A binder for this site on the acylphosphatase from Nitrospirota had to handle two kinds of chemistry side by side: nonpolar loop and helix residues that favor burial, and arginines whose charge needs water or a polar partner.

Target: MSELVRARVLVSGIVQGVAFRAFTQRQALRLNLLGGVRNLDDGRVEAIIEGVRKDVDALIELLRQGPPMARVERVEIEWGAPSGTEQTFQIWY

Starting design, a 93-residue minibinder: MKLTKEDLAKALGLEPAFDENGRLIYVAYDEETGIVIMDEENLQDLLNVMNAIASGELKMSEEAIRKFLRDTFGLSEKQIEAVVKKVKEVKAR

A model of the two together, with the target as the first chain:
Amino acid sequence: MSELVRARVLVSGIVQGVAFRAFTQRQALRLNLLGGVRNLDDGRVEAIIEGVRKDVDALIELLRQGPPMARVERVEIEWGAPSGTEQTFQIWY
Amino acid sequence: MKLTKEDLAKALGLEPAFDENGRLIYVAYDEETGIVIMDEENLQDLLNVMNAIASGELKMSEEAIRKFLRDTFGLSEKQIEAVVKKVKEVKAR
């Protein structure tokens, strides 16, 4: 039985206005992951990622790198059980 | 002179429209990818990166730029060519 997980990932640094959300969405879709990503008012990016643990881990490593213009300074992860309500990976407003 | 959001939208074949909630979006039909929808914030992020490349603040080979456009935004080859051409024109000024 595949292990399905949920991660709440908070990314700090130079991460807004640098196509971080588009990068996250595209990589998540390629990995068949569900959830969403948004800019927070405090300058961080929040991603909610659901799927097979191996693929969630792979996306998180991509987020540590970020797109070319980003400078990722810190990544915080909170693990939990998947909600089962996500149907795709979206950019949230 | 830098790229404007309007220059970038035109190069991508995007036209302004409104979604069912009244939010500004940009829509194009592309023979390869079908209907393409890009929200205003996503287009602004792309614009920021392209202007950083055009100014020299972000140094990327042409190959890397094309890969970024394809892998992050899923642009068609036609759209990629149009954006790359516009960036080169701005850099040459």

Nothing was measured in a lab: a model predicted every structure, and its assessment of the interface decided every outcome.

At the start, the binder's second helix lay along target Gly17, Val18, Ala19, Arg21 and Met69. Its third helix met target Ala19, Ala22, Phe23, Arg26 and Pro68, while the intervening loop covered Pro68 and Met69. Binder Arg23 and Asp39 reached target Tyr93.

## Design 1: Asn42Phe and Thr72Gln

With Asn42Phe and Thr72Gln, the binder ranked far worse than the start, and both were dropped. Asn42 had only grazed target Ala22 and Ile91, while Thr72 had rested against Ala22 and Phe23. The model could not place the variant reliably, so its contacts offered no explanation, and neither mutation could be blamed alone.

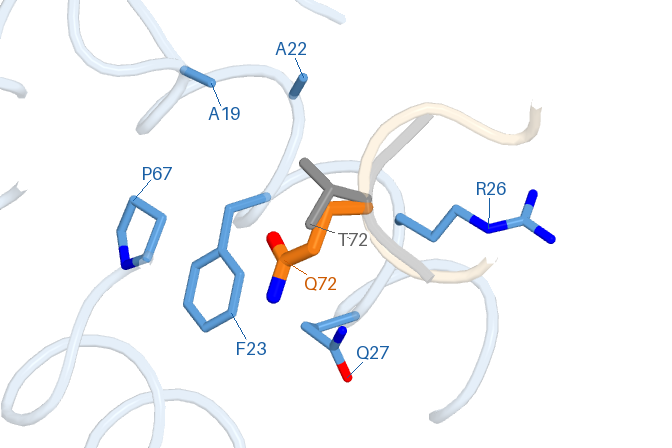
Thr72Gln, with the variant laid onto the earlier pose, showing the old side chain in gray, the new in orange, and target Ala19, Ala22, Phe23, Arg26, Gln27 and Pro67 in blue. Dashes in these pictures mark polar contacts in a single prediction; the text counts only contacts that most of the models share.

## Design 2: Lys59Pro

Lys59Pro ranked better than the start and became the best design so far. Neither residue at this loop position kept a steady contact with the target, and binder Arg23 lost its contact with target Tyr93, so the contacts did not explain the gain. Proline restricts the backbone and may have steadied the loop carrying binder Leu58 and Met60.

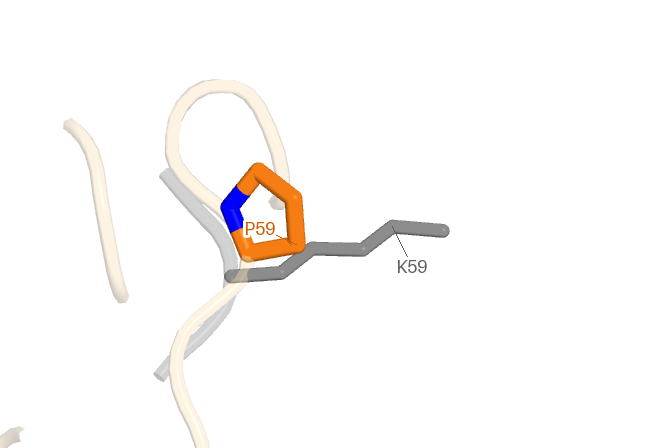
Lys59Pro, with no target residue close enough to be drawn.

## Design 3: Leu58Phe and Arg70Trp

Adding Leu58Phe and Arg70Trp made the design more likely to bind, by the model, and both were carried forward. In the loop, Phe58 covered target Pro68 and Met69, as leucine had. In the third helix, Trp70 kept the hydrogen bond from its backbone to target Arg26 and also lay against that residue. Binder Arg23 regained target Tyr93. Aromatic rings pair well with proline, methionine and arginine, so either mutation could have helped.

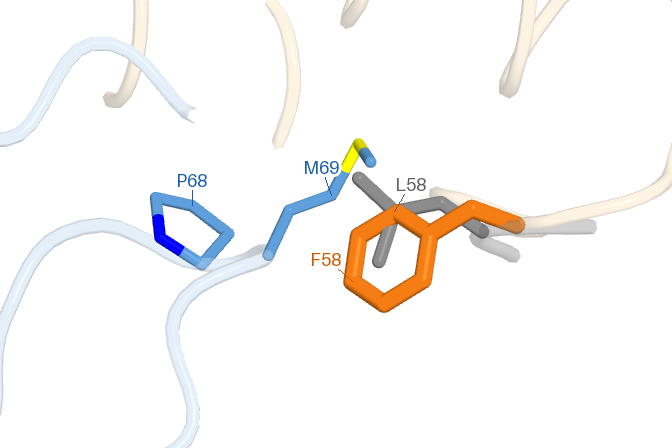
Leu58Phe beside target Pro68 and Met69.

## Design 4: Ala52Leu

Ala52Leu ranked worse than the best design so far and was discarded. Both side chains touched target Met69 from the second helix, and binder Ile53 now touched it too. Extra contact was therefore no guarantee of improvement; leucine may have crowded a methionine that was already well surrounded.

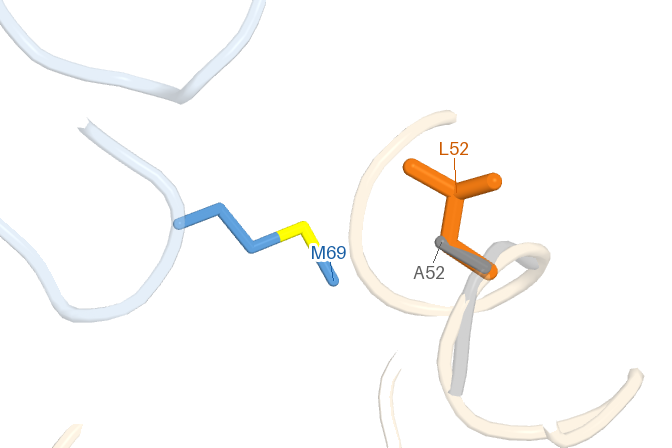
Ala52Leu next to target Met69.

## Design 5: Trp70His and Asp71Tyr

The model judged the design with Trp70His and Asp71Tyr less likely to bind, so neither was kept. His70 scarcely reached target Arg26, losing tryptophan's packing and backbone hydrogen bond. Asp71 had by now formed a salt bridge with target Arg30 and a hydrogen bond from its backbone to Gln27; tyrosine retained only the latter. Loosening the hold on either arginine could have caused the decline.

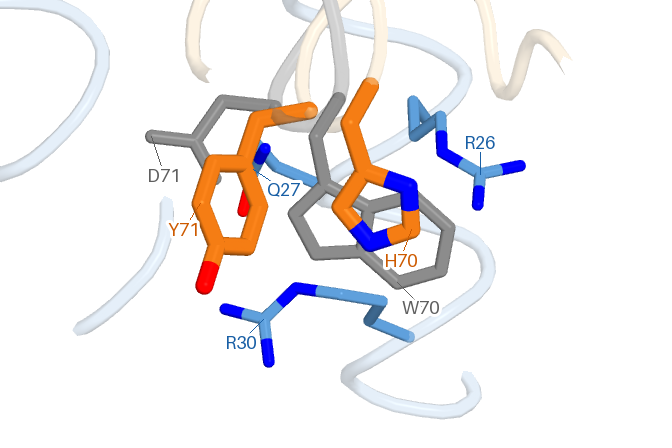
Trp70His and Asp71Tyr with target Arg26, Gln27 and Arg30.

## Design 6: Val49Ala

Val49Ala ranked worse, and valine stayed. From the second helix, valine had spanned target Val18 and Met69, whereas alanine reached only Met69. Binder Ile53 picked up Met69, but binder Asn48 lost its hydrogen bond to the backbone of target Gly17. A single methyl group was probably too small to bridge the two nonpolar residues.

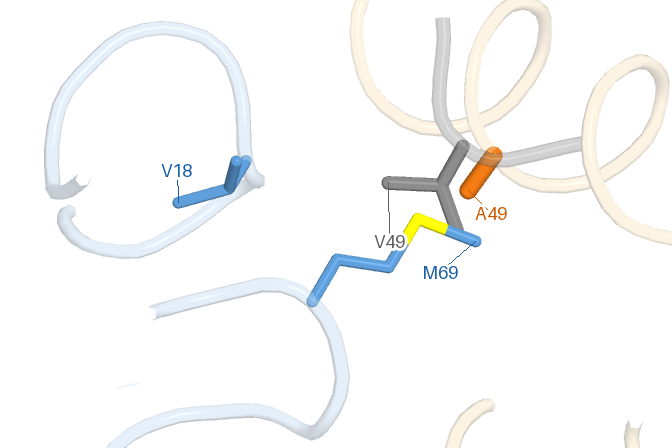
Val49Ala near target Val18 and Met69.

## Design 7: Glu41Leu and Val49Ser

Together, Glu41Leu and Val49Ser ranked worse than the best design so far and were set aside. Glu41, in the second helix, had formed a salt bridge with target Arg21 and touched Tyr93; leucine merely brushed Arg21 and Ile91. Ser49 kept target Met69 but lost Val18.

Elsewhere, binder Asp39 let go of target Tyr93, and binder Asp45 of target Gly17. New contacts, including those from binder Asn42 to target Ala22 and Gln25, apparently did not compensate. The costs of removing a charge and shrinking a nonpolar contact could not be separated.

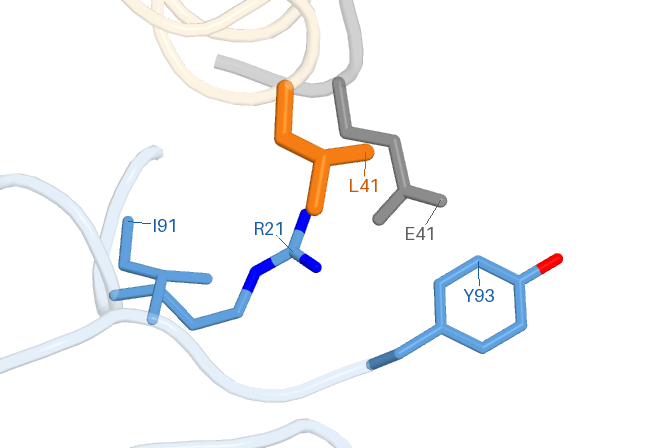
Glu41Leu with target Arg21, Ile91 and Tyr93.

## Design 8: Arg66Lys

Arg66Lys ranked about the same and was not adopted. Neither side chain at this third-helix position engaged the target consistently. The exchange also preserved the positive charge, so it presumably altered little that the interface depended on.

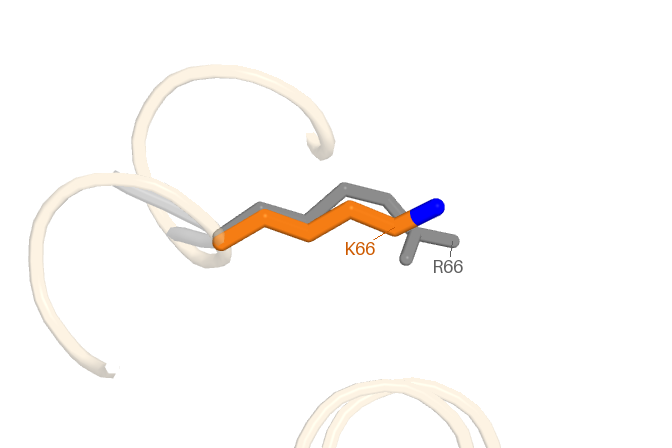
Arg66Lys, with no target residue near enough to appear.

## Design 9: Gly74Ala

With Gly74Ala, the design was about as likely to bind, by the model, and glycine was retained. This loop residue had barely reached target Arg26, and alanine settled against it. The added contact was seemingly too minor to matter.

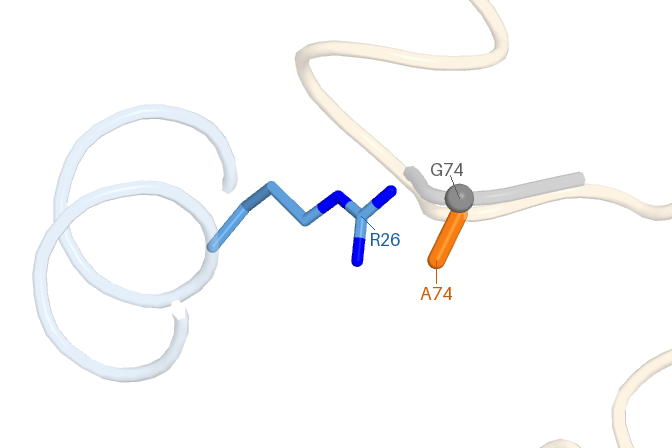
Gly74Ala beside target Arg26.

## Design 10: Asp45Leu

Asp45Leu ranked far worse and was rejected. From the second helix, aspartate had fitted against target Gly17 and Ala19 while pairing with Arg21. Leucine retained only Gly17. The losses spread to the binder's other contacts, including Val49 with target Val18 and the Asn48 hydrogen bond to target Gly17. A bulkier, uncharged side chain probably disturbed how the helix sat on this loop.

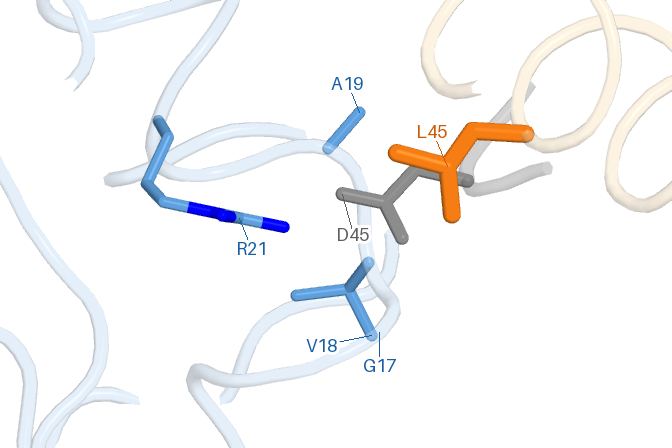
Asp45Leu with target Gly17, Val18, Ala19 and Arg21.

## Design 11: Asn48Asp

Asn48Asp left the design less likely to bind, by the model, and was not kept. Asparagine, in the second helix, had hydrogen-bonded to the backbone of target Gly17, which aspartate hardly touched. The two are similar in shape, but only asparagine's amide readily donates a hydrogen bond. A negative charge may have been a poor partner for this stretch of backbone.

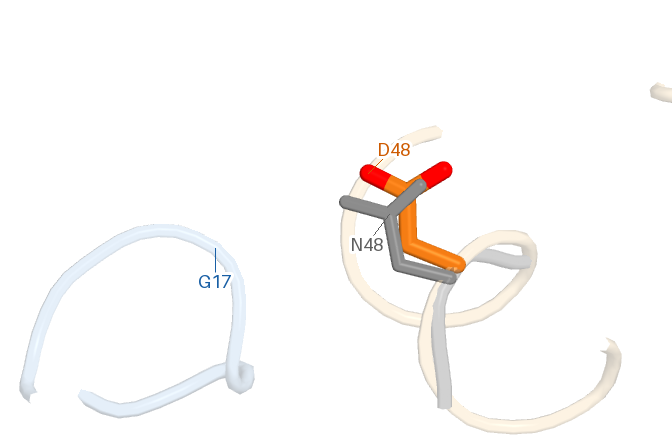
Asn48Asp next to target Gly17.

## Design 12: Val49Leu

Val49Leu ranked far worse, leaving the best design so far unchanged. Although larger than valine, leucine lost target Val18 and held only Met69. Binder Asn48 lost its bond to target Gly17 and binder Phe68 left target Ala19, though binder Asp45 gained a bond to the Ala19 backbone. Shape seemed to matter here: valine branches at the carbon next to the backbone, and leucine one carbon farther out.

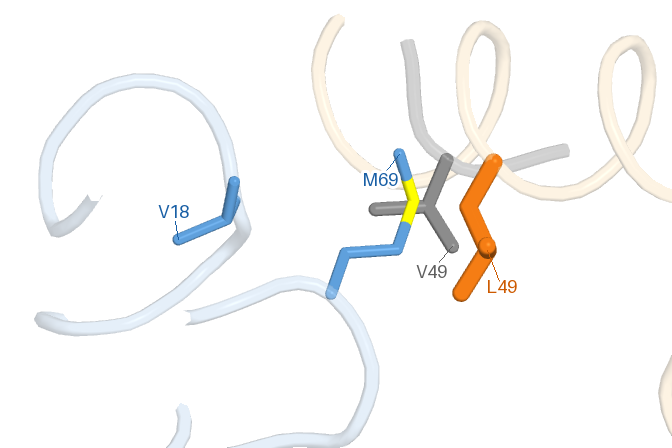
Val49Leu with target Val18 and Met69.

## Design 13: Phe58Glu and Asp71Glu

By the model, Phe58Glu with Asp71Glu made binding far less likely, and both were abandoned. Glu58 still touched target Met69 but lost Pro68, putting a charge where a ring had covered nonpolar surface. Glu71 kept its backbone hydrogen bond to target Gln27 but lost the Arg30 salt bridge despite its unchanged charge, suggesting that length mattered for that pairing. Either mutation could have driven the fall.

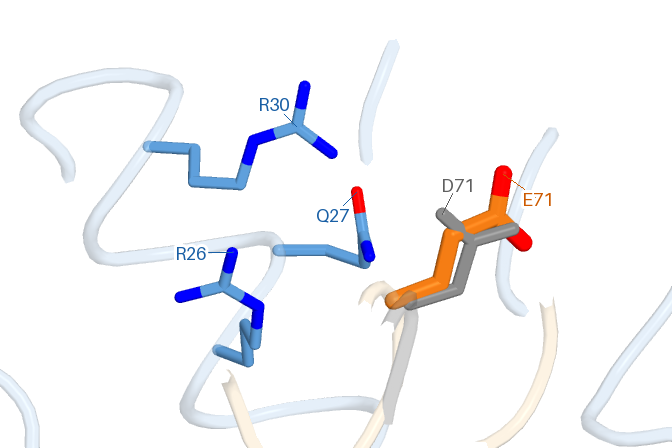
Asp71Glu near target Arg26, Gln27 and Arg30.

## Design 14: Phe68Leu

The Phe68Leu design ranked far worse and went no further. From the third helix, phenylalanine had reached both target Ala19 and Pro68; leucine reached only Pro68. Binder Asn48 also lost its bond to target Gly17, while binder Glu41 gained packing against target Arg21. The ring may have filled space between two target loops that leucine could not.

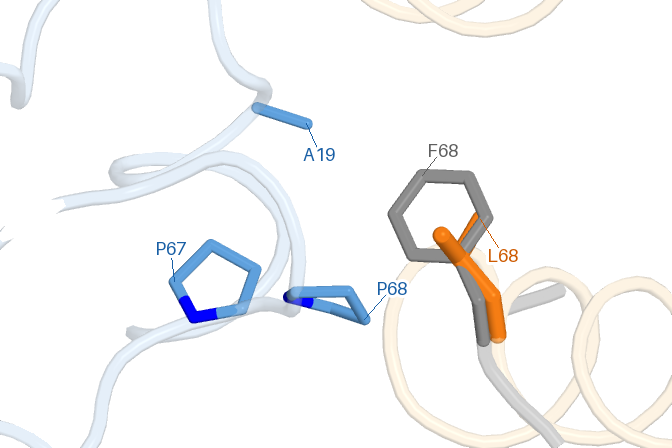
Phe68Leu with target Ala19, Pro67 and Pro68.

## Design 15: Asn42Asp and Val49Ile

Asn42Asp and Val49Ile together ranked better, giving a new best design so far. Asn42 had only skimmed the target from the second helix, whereas Asp42 formed a salt bridge with target Arg21. Ile49 held both target Val18 and Met69, consistent with its sharing valine's branching.

The polar contacts rearranged. Binder Asp39 also paired with target Arg21, and binder Glu41 left target Tyr93, lay against Arg21 and hydrogen-bonded to target Asn39. The binder's Asp45 salt bridge and Asn48 hydrogen bond disappeared, so neither was indispensable in this setting. Because the mutations were never tried separately, the credit belonged to the pair.

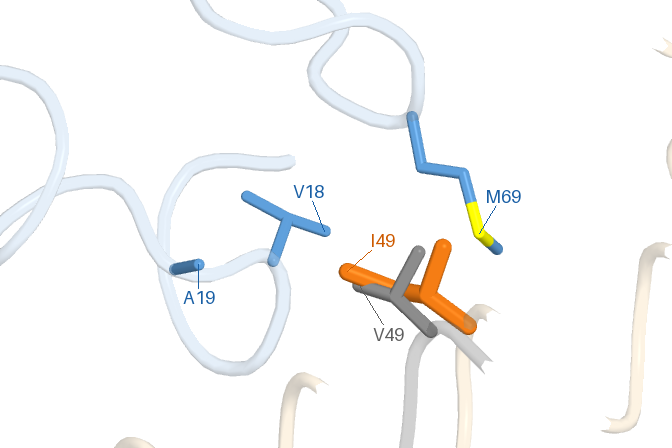
Val49Ile beside target Val18, Ala19 and Met69.

## Design 16: Thr72Phe

Thr72Phe was far less likely to bind, by the model, and threonine stayed. Threonine had nestled against target Ala22 and Phe23, and with phenylalanine no trustworthy arrangement of the complex emerged. Together with the earlier design containing Thr72Gln, this suggested little room for a larger side chain.

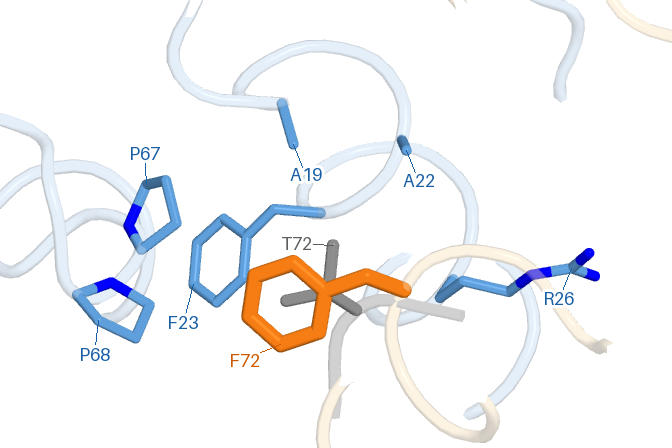
Thr72Phe with target Ala19, Ala22, Phe23, Arg26, Pro67 and Pro68.

## Design 17: Asp42Val and Phe58Gly

Combining Asp42Val and Phe58Gly gave a design that ranked far worse, and neither was retained. Val42 touched target Ala22 instead of pairing with Arg21, and Gly58 lost target Pro68 and nearly all contact with Met69. Binder Asp39 also lost its salt bridge to target Arg21, although binder Asp45 recovered its own. The thinner charge network, the uncovered nonpolar patch or a more flexible loop could each have contributed.

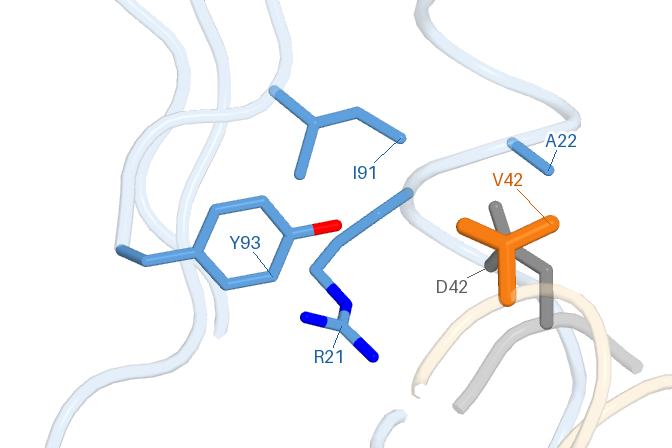
Asp42Val near target Arg21, Ala22, Ile91 and Tyr93.

## What the predictions favored

Design 15 was the best overall. It carried Asn42Asp, Val49Ile, Leu58Phe, Lys59Pro and Arg70Trp, ranked far better than the start, and had a confidently predicted interface.

Final sequence: MKLTKEDLAKALGLEPAFDENGRLIYVAYDEETGIVIMDEEDLQDLLNIMNAIASGEFPMSEEAIRKFLWDTFGLSEKQIEAVVKKVKEVKAR

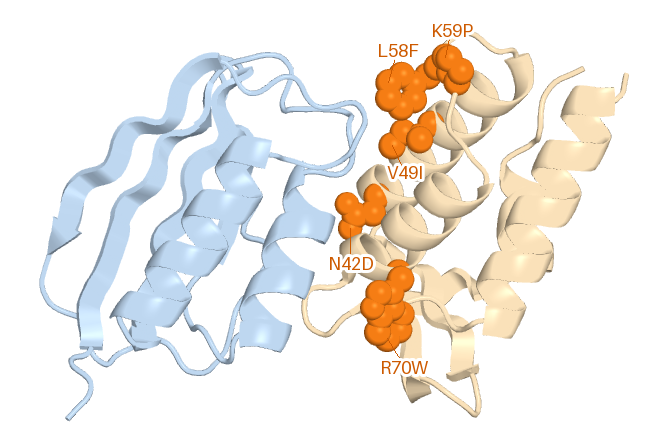
The whole final complex, with the target in pale blue, the binder in pale orange and the side chains that differ from the start as orange spheres.

On the nonpolar surface, the predictions favored closely fitted shapes. Binder position 49 suited valine or isoleucine, spanning target Val18 and Met69. Phenylalanine was preferred at binder positions 58 and 68, both against target Pro68. Small residues suited the binder's Ala52, beside target Met69, and its Thr72, beside target Ala22 and Phe23. Binder Met60 and Phe73 added packing but were never varied, and Pro59 helped without a steady contact.

Around the charges, the predictions favored an acidic cluster of binder Asp39, Glu41 and Asp42 facing target Arg21, with binder Asp45 against target Gly17 and Ala19. The best design also set Trp70 against target Arg26 and Asp71 against target Arg30, although the evidence for binder positions 41, 42, 58, 70 and 71 came only from paired mutations.

The predictions argued against extra bulk at binder positions 52 and 72, leucine at 45, 49 or 68, very small residues at 49, aspartate at 48, and combinations that removed the aromatic rings or broke the salt bridges to the target's arginines.